# Side-chain changes in a minibinder against a Planctomycetaceae HPt domain

A histidine set in a helix is the signature residue of this site on an HPt domain-containing protein from Planctomycetaceae. Around it lie glycines, hydrophobic side chains and charged groups. All structures and outcomes described here are computational predictions, and none has been tested in the laboratory.

Target sequence: MISTQNLEPVRSEYADDEDFAELLEMFAEEIPDRRQRLEAAFADQNIEEVKTLAHQLKGAGGGYGYPDLTVVAARLESACKELDSAAMQTHYEALHAYLARITH

Starting minibinder, 68 residues: MRALYNLLNSLAEKLHEVYMSDDFDNSKVLSVVDDFFDVTSEFPPEEQRIGYKFLRELLRFFKEMRAQ

The predicted pose of the binder on its target:
């Protein structure tokens, strides 16, 4: 039972911007909590909370310089708006895995 | 246009209050920034980029002021 954990960390486009470094660190430190909240909301079938968390991460992706985070989060948010259960499952899994790649 | 101006003015006021506070905490900065990103995400991309540049300059300015 070997768990494949070769997930490459994702670095922000602003990682070398000293004026942003403190905020990026704080954002990365909060990611496990956000990931847990997303997981709990999805398990609880709380579509509105999943949509809200996805929306927040979509905005954060643009602001903190994680464009792929914005893409994956936007897909989950759209699936929630359309109430597309299969798409919600697919994009939840993608977003949940992606969040583990943001360093902490 | 006026919406972006008002948002940037509000951002500057909120950051000023946090950075000049006796109980300064980085989590308070993050809270202001998260709200700003949430509202800004609804703006056209060009205005988003302007907002992000303005945010970075404000953070630089207030960090320098607080360092005395």
């Amino acid at each position: 039972m070997i768990s494949t954990q070769n997930l490459e960390p994702v670095r922000s486009e602003y990682a070398d911007d000293e004026d942003f470094a403190e905020l990026l660190e704080m954002f990365a430190e909060e990611i496990p909590d956000r990931r847990q909240r997303l997981e709990a909301a999805f398990a609880d079938q709380n579509i509105e909370e999943v949509k809200t968390l996805a929306h927040q991460l979509k905005g954060a992706g643009g602001g903190y310089g994680y464009p792929d985070l914005t893409v994956v989060a936007a897909r989950l948010e759209s699936a929630c708006k359309e109430l597309d259960s299969a798409a919600m499952q697919t994009h939840y899994e993608a977003l949940h895995a992606y969040l583990a790649r943001i360093t902490h | 246009m006026r919406a972006l101006y008002n948002l940037l003015n509000s951002l500057a006021e909120k950051l000023h209050e946090v950075y000049m506070s006796d109980d300064f905490d980085n989590s308070k900065v993050l809270s202001v920034v998260d709200d700003f990103f949430d509202v800004t995400s609804e703006f056209p991309p060009e205005e988003q980029r302007i907002g992000y540049k303005f945010l970075r300059e404000l953070l630089r300015f207030f960090k320098e002021m607080r360092a005395q």

Each round changes the binder and compares the variant with the reference, the best design up to that point.

## The histidine and the neighboring glycines

Round 1 combines E42D and Y52N. According to the prediction, this variant binds the target better than the starting design, which cannot be placed on the target with confidence. Asp42, in a binder loop, forms a salt bridge with target Lys58, although it also lies near the like-charged Glu77. Asn52, in binder helix 3, grazes target Gly62 and Gly63. A smaller residue may suit that stretch of backbone, but the two effects are not separated. Both changes enter the reference.

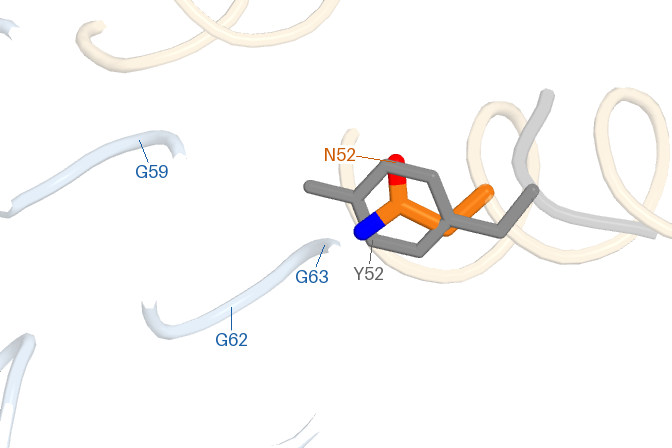
Y52N beside target Gly59, Gly62 and Gly63, with the old side chain in gray, the new one in orange and target residues in blue. These views use one predicted model apiece and draw its polar contacts as dashes; a bond that most other predictions lack is treated as absent in the text.

In round 2, D38S with D42Q is predicted to be unfavorable for binding. In the reference, Asp38 of binder helix 2 hydrogen bonds to target His55, and Asp42 pairs with Lys58. The variant has no reliable placement, plausibly because it gives up both carboxylates. It is set aside.

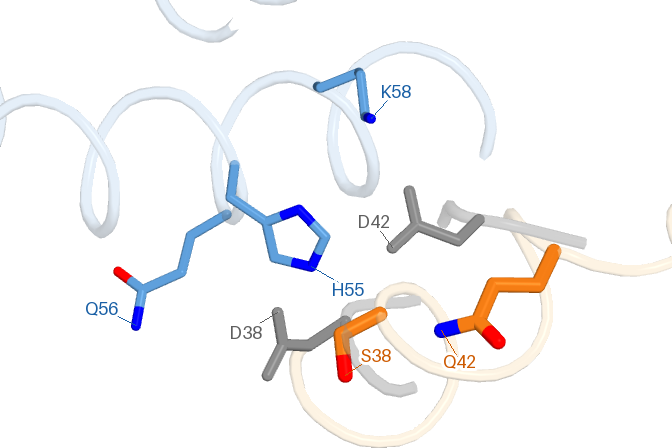
D38S and D42Q with target His55, Gln56 and Lys58.

Round 3 tests N52L, whose predicted affinity is lower than that of the reference. The light contact of Asn52 with target Gly62 and Gly63 gives way to an uncertain binding arrangement. Exposed glycine backbone may favor a small polar neighbor over a branched hydrocarbon. Asn52 stays.

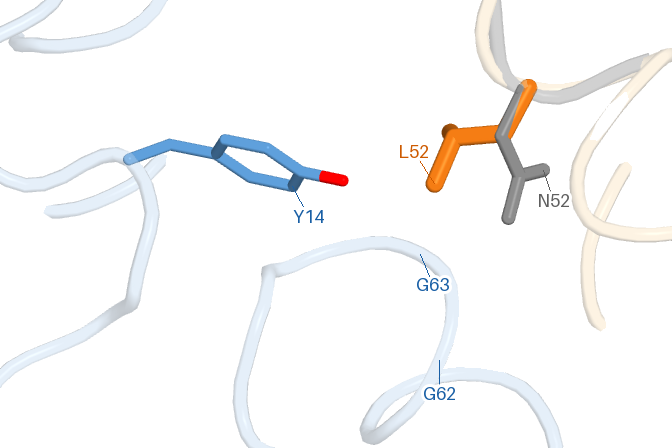
N52L, laid onto the earlier design's pose, near target Tyr14, Gly62 and Gly63.

Round 4 pairs D42N with R56Q, and the model has this variant binding worse than the reference. Asn42 loses the salt bridge to target Lys58 and finds no steady partner. In binder helix 3, Arg56 hydrogen bonds to target Tyr14 and rests against Tyr14 and Phe20, whereas Gln56 keeps only Phe20. Binder Leu30 gains Phe27, but Phe37 loses Gly59 and Ala60, and Ser41 loses its hydrogen bond to His55. Either change could be responsible, and neither is kept.

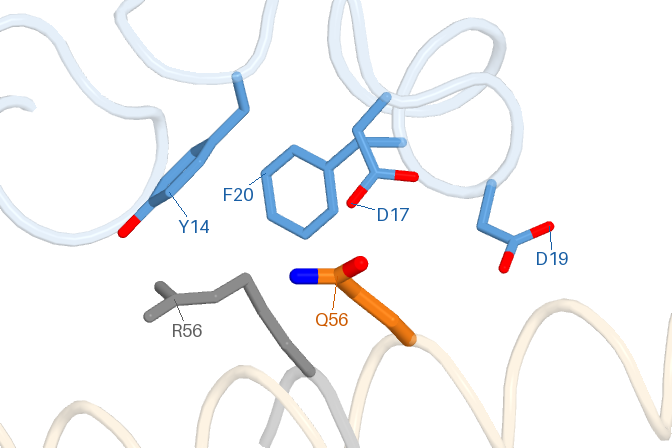
R56Q with target Tyr14, Asp17, Asp19 and Phe20.

## The target surface along binder helix 2

In round 5, D34I is predicted to be strongly unfavorable for binding. Binder Asp34, despite the nearby target Glu30, forms a salt bridge with Arg34 and both touches and hydrogen bonds to Tyr64. Isoleucine can make neither polar interaction, which probably explains why the variant cannot be placed confidently. Asp34 is retained.

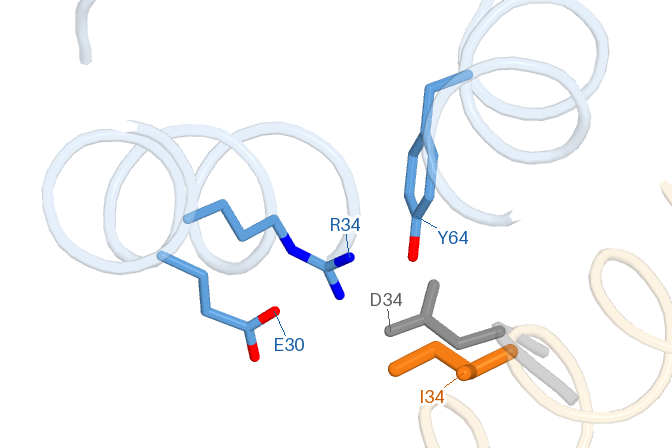
D34I with target Glu30, Arg34 and Tyr64.

Round 6 introduces L30I, with a computed affinity similar to that of the reference. Binder Leu30 lies against target Leu23, Met26 and Tyr64, while Ile30 meets Met26, Phe27 and Glu30. The isomers appear to trade one set of contacts for a comparable one. The reference keeps Leu30.

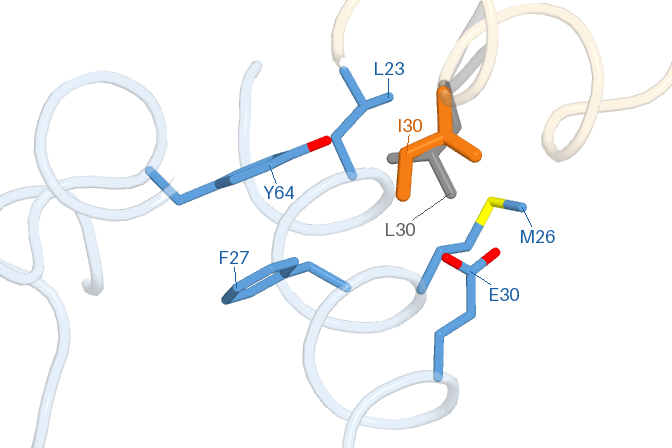
L30I among target Leu23, Met26, Phe27, Glu30 and Tyr64.

Round 7 combines S41D and K63F. According to the prediction, the variant binds far worse than the reference. Binder Ser41 hydrogen bonds to target His55, and Lys63, in helix 3, just reaches Glu18 and Asp19. The variant has no dependable pose. A new acid near target Glu77 or the loss of a positive charge beside the acidic loop could each contribute. Both changes are dropped.

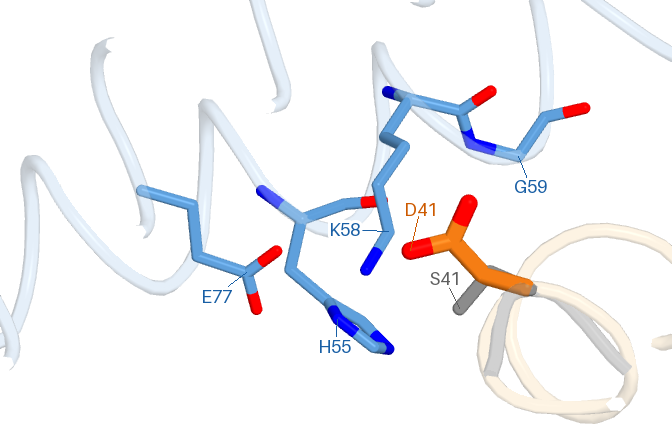
S41D, laid onto the earlier design's pose, with target His55, Lys58, Gly59 and Glu77.

In round 8, N26L with P45E is predicted to be favorable for binding. Binder Asn26 hydrogen bonds to target Glu22 and contacts Glu22 and Met26. Leu26 gives up the hydrogen bond, keeps both neighbors and adds Leu23, a reasonable exchange on a largely hydrophobic patch. Position 45 has no steady target contact as either residue, although replacing proline could affect helix 3. The gain belongs to the pair, and both are carried forward.

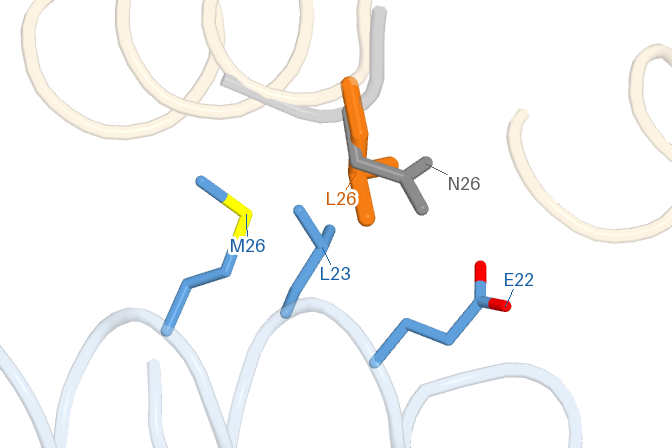
N26L with target Glu22, Leu23 and Met26.

## The aromatic patch, the glycines and the binder's scaffold

Round 9 tests R56I, whose predicted affinity is far lower than that of the reference. Ile56 still touches target Tyr14 and Phe20 but lacks the hydrogen bond of Arg56 to Tyr14. Binder Leu26 and Val29 also lose Leu23, while Leu30 gains Glu30. Hydrophobic contact alone seems insufficient here, and Arg56 stays.

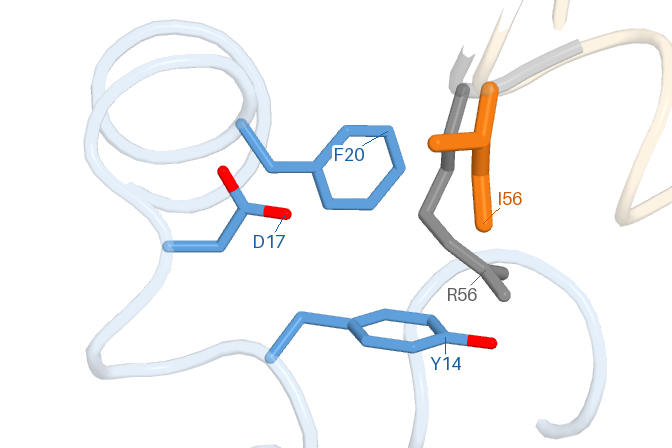
R56I with target Tyr14, Asp17 and Phe20.

Round 10 makes L8T, and the model has this variant binding better than the reference. Neither residue at this position in binder helix 1 contacts the target consistently, so the interface offers no explanation. Thr8 joins the reference.

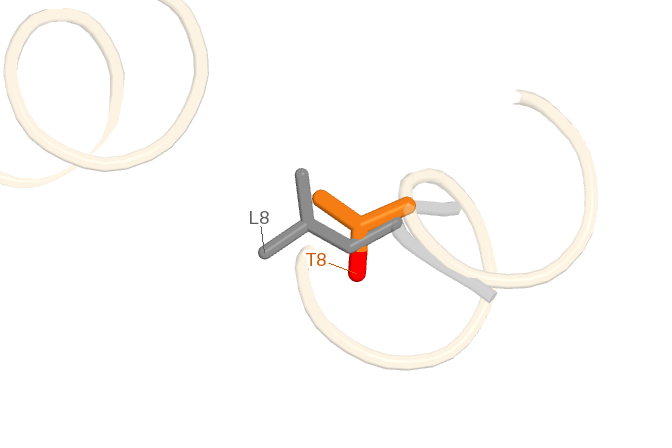
L8T, with no target residue close enough to be drawn.

In round 11, N52D is predicted to be strongly unfavorable for binding. Asp52 brushes target Gly62 and Gly63 just as Asn52 does, so the contacts do not account for the drop. One possibility is that backbone carbonyls repel a carboxylate, whereas an amide can donate a hydrogen bond to them. The change is discarded.

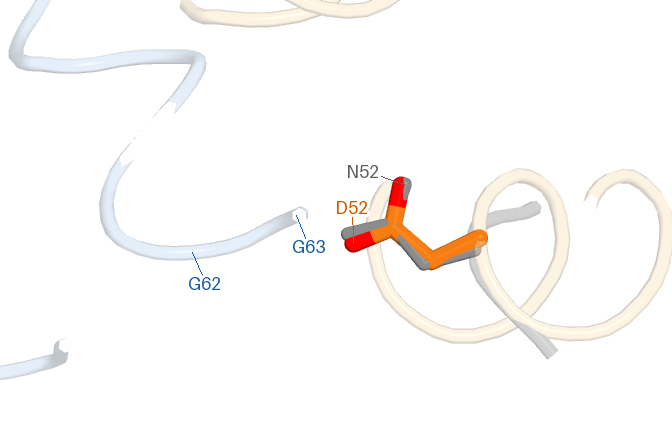
N52D beside target Gly62 and Gly63.

Round 12 introduces R56F, with a computed affinity far below that of the reference. Phe56 sits against target Tyr14 and Phe20 without the hydrogen bond to Tyr14. Binder Leu26 loses Leu23, and Asp34 loses its packing against Tyr64. An aromatic ring apparently cannot replace a long, positively charged donor beside the target's acidic loop. Arg56 remains.

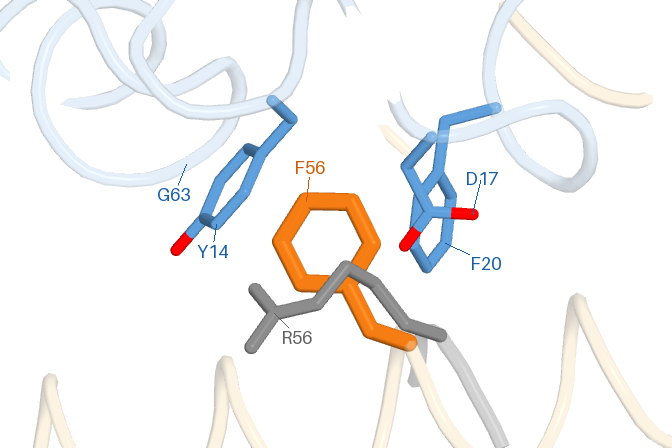
R56F with target Tyr14, Asp17, Phe20 and Gly63.

## The hydrophobic center and the acidic loop

Round 13 combines V18I and L59V. According to the prediction, the variant binds far better than the reference. Position 18, in binder helix 1, has no steady target contact before or after. In helix 3, Leu59 touches target Phe20 and Leu23, while Val59 touches only Leu23. Binder Lys63 now lies against Asp19 and hydrogen bonds to its backbone, though binder Glu64 also comes near that acid. The smaller valine may let helix 3 settle closer to the loop, but its effect is not isolated. Both changes are adopted.

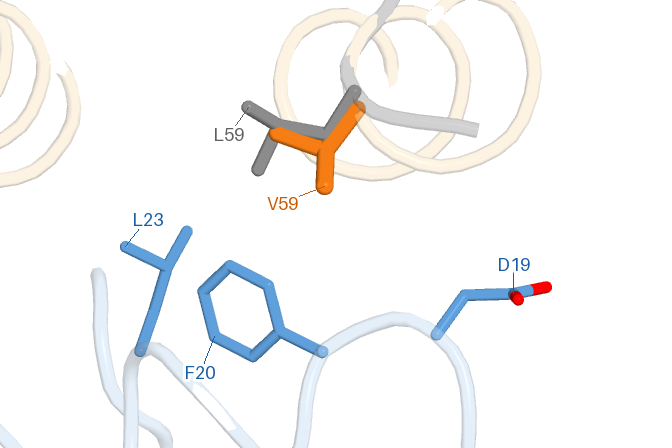
L59V with target Asp19, Phe20 and Leu23.

In round 14, V33A is predicted to be favorable for binding. Val33, in binder helix 2, presses against target Tyr64, whereas Ala33 only skims Tyr64 and Leu23. Binder Ser27 gains Met26, and Leu30 gains Phe27 and Glu30. Meanwhile Val59 loses Leu23, and Asp38 loses a backbone hydrogen bond with His55. Less bulk may allow the neighboring part of helix 2 to seat more fully. Ala33 is carried forward.

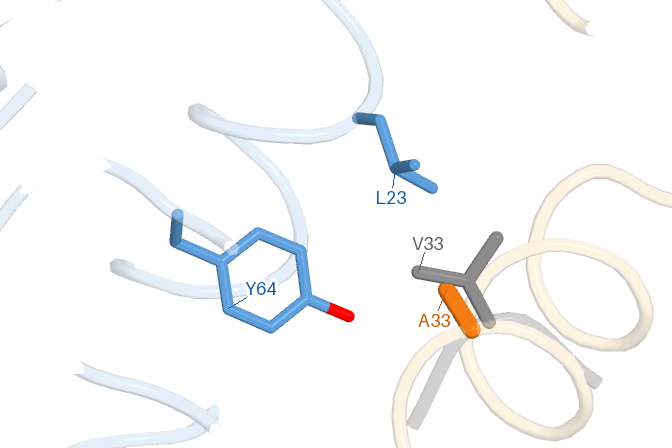
V33A with target Leu23 and Tyr64.

Round 15 pairs F37H with R60K, and predicted affinity is lower than that of the reference. Binder His37 covers the same target residues as Phe37 (Gly59, Ala60, Gly63 and Tyr64), but with a more polar ring. Lys60, in helix 3, still touches Asp19 but lacks the salt bridges of Arg60 to Asp17 and Asp19. Binder Val59 gains Phe20, and Asn52 loses a hydrogen bond to the Gly62 backbone. Either substitution could be costly, and neither is kept.

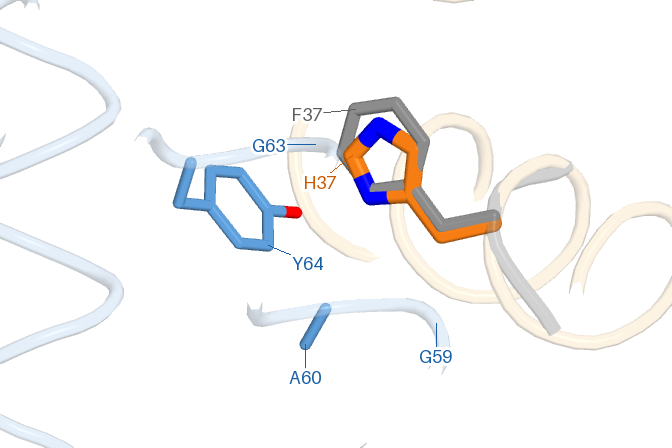
F37H over target Gly59, Ala60, Gly63 and Tyr64.

Round 16 tests R56Q alone, and the model has this variant binding far worse than the reference. Gln56 contacts target Tyr14 and Phe20 but does not reproduce the hydrogen bond to Tyr14. Binder Asp38 regains its backbone hydrogen bond with His55, while Asp42 loses a hydrogen bond to that histidine. As with isoleucine and phenylalanine, the missing bond and charge are likely causes. Arg56 is retained.

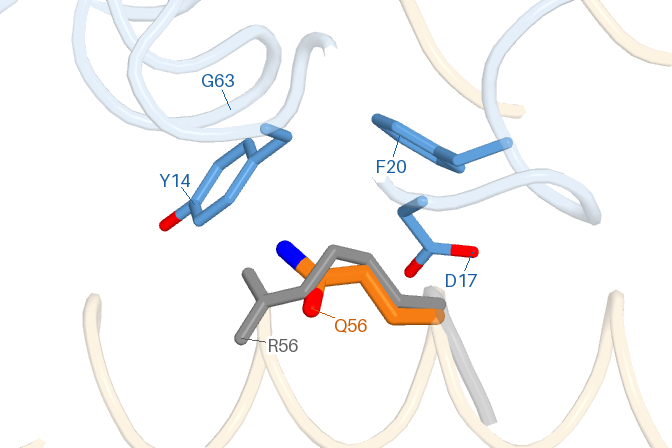
R56Q with target Tyr14, Asp17, Phe20 and Gly63.

## The assembled interface

The best design is the round 14 variant, carrying L8T, V18I, N26L, V33A, E42D, P45E, Y52N and L59V. It is predicted to bind far better than the starting design, and its interface is modelled with confidence.

Final sequence: MRALYNLTNSLAEKLHEIYMSDDFDLSKVLSVADDFFDVTSDFPEEEQRIGNKFLRELVRFFKEMRAQ

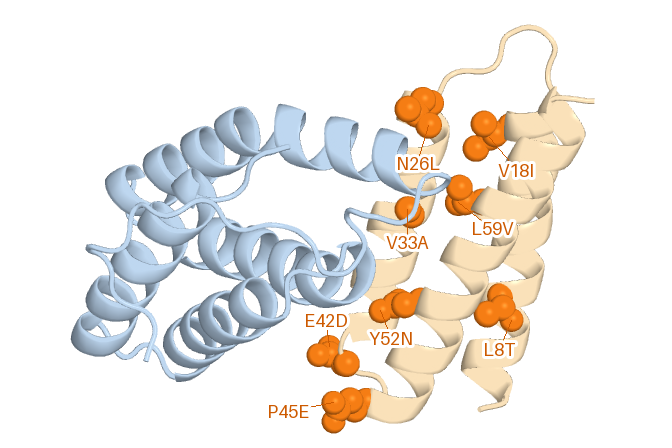
The final complex, with the target in pale blue, the binder in pale orange and side chains that differ from the start as orange spheres.

Along binder helix 2, the predictions favor hydrophobic residues at 26 and 30 against target Leu23 and Met26, a small alanine at 33, and an aspartate at 34 for Arg34 and Tyr64. Phe37 covers the glycine-rich surface. Binder Asp38, Ser41 and Asp42 hydrogen bond to target His55, and Asp42 also pairs with Lys58. Along helix 3, the predictions favor a small neutral amide at 52 beside the target's glycines and arginine at 56 for Tyr14 and Phe20. Binder Arg60 and Lys63 supply positive charge to target Asp17, Asp19 and Glu22. Support for positions 26, 37, 38, 41, 42, 60 and 63 comes only from paired changes, as does that for the smaller Val59.

The predictions most clearly disfavor isoleucine in place of Asp34, leucine or aspartate at 52, and isoleucine, phenylalanine or glutamine at 56. In these models, shape alone is not enough where the target offers a charged or hydrogen-bonding partner, while its hydrophobic center can reward a smaller side chain.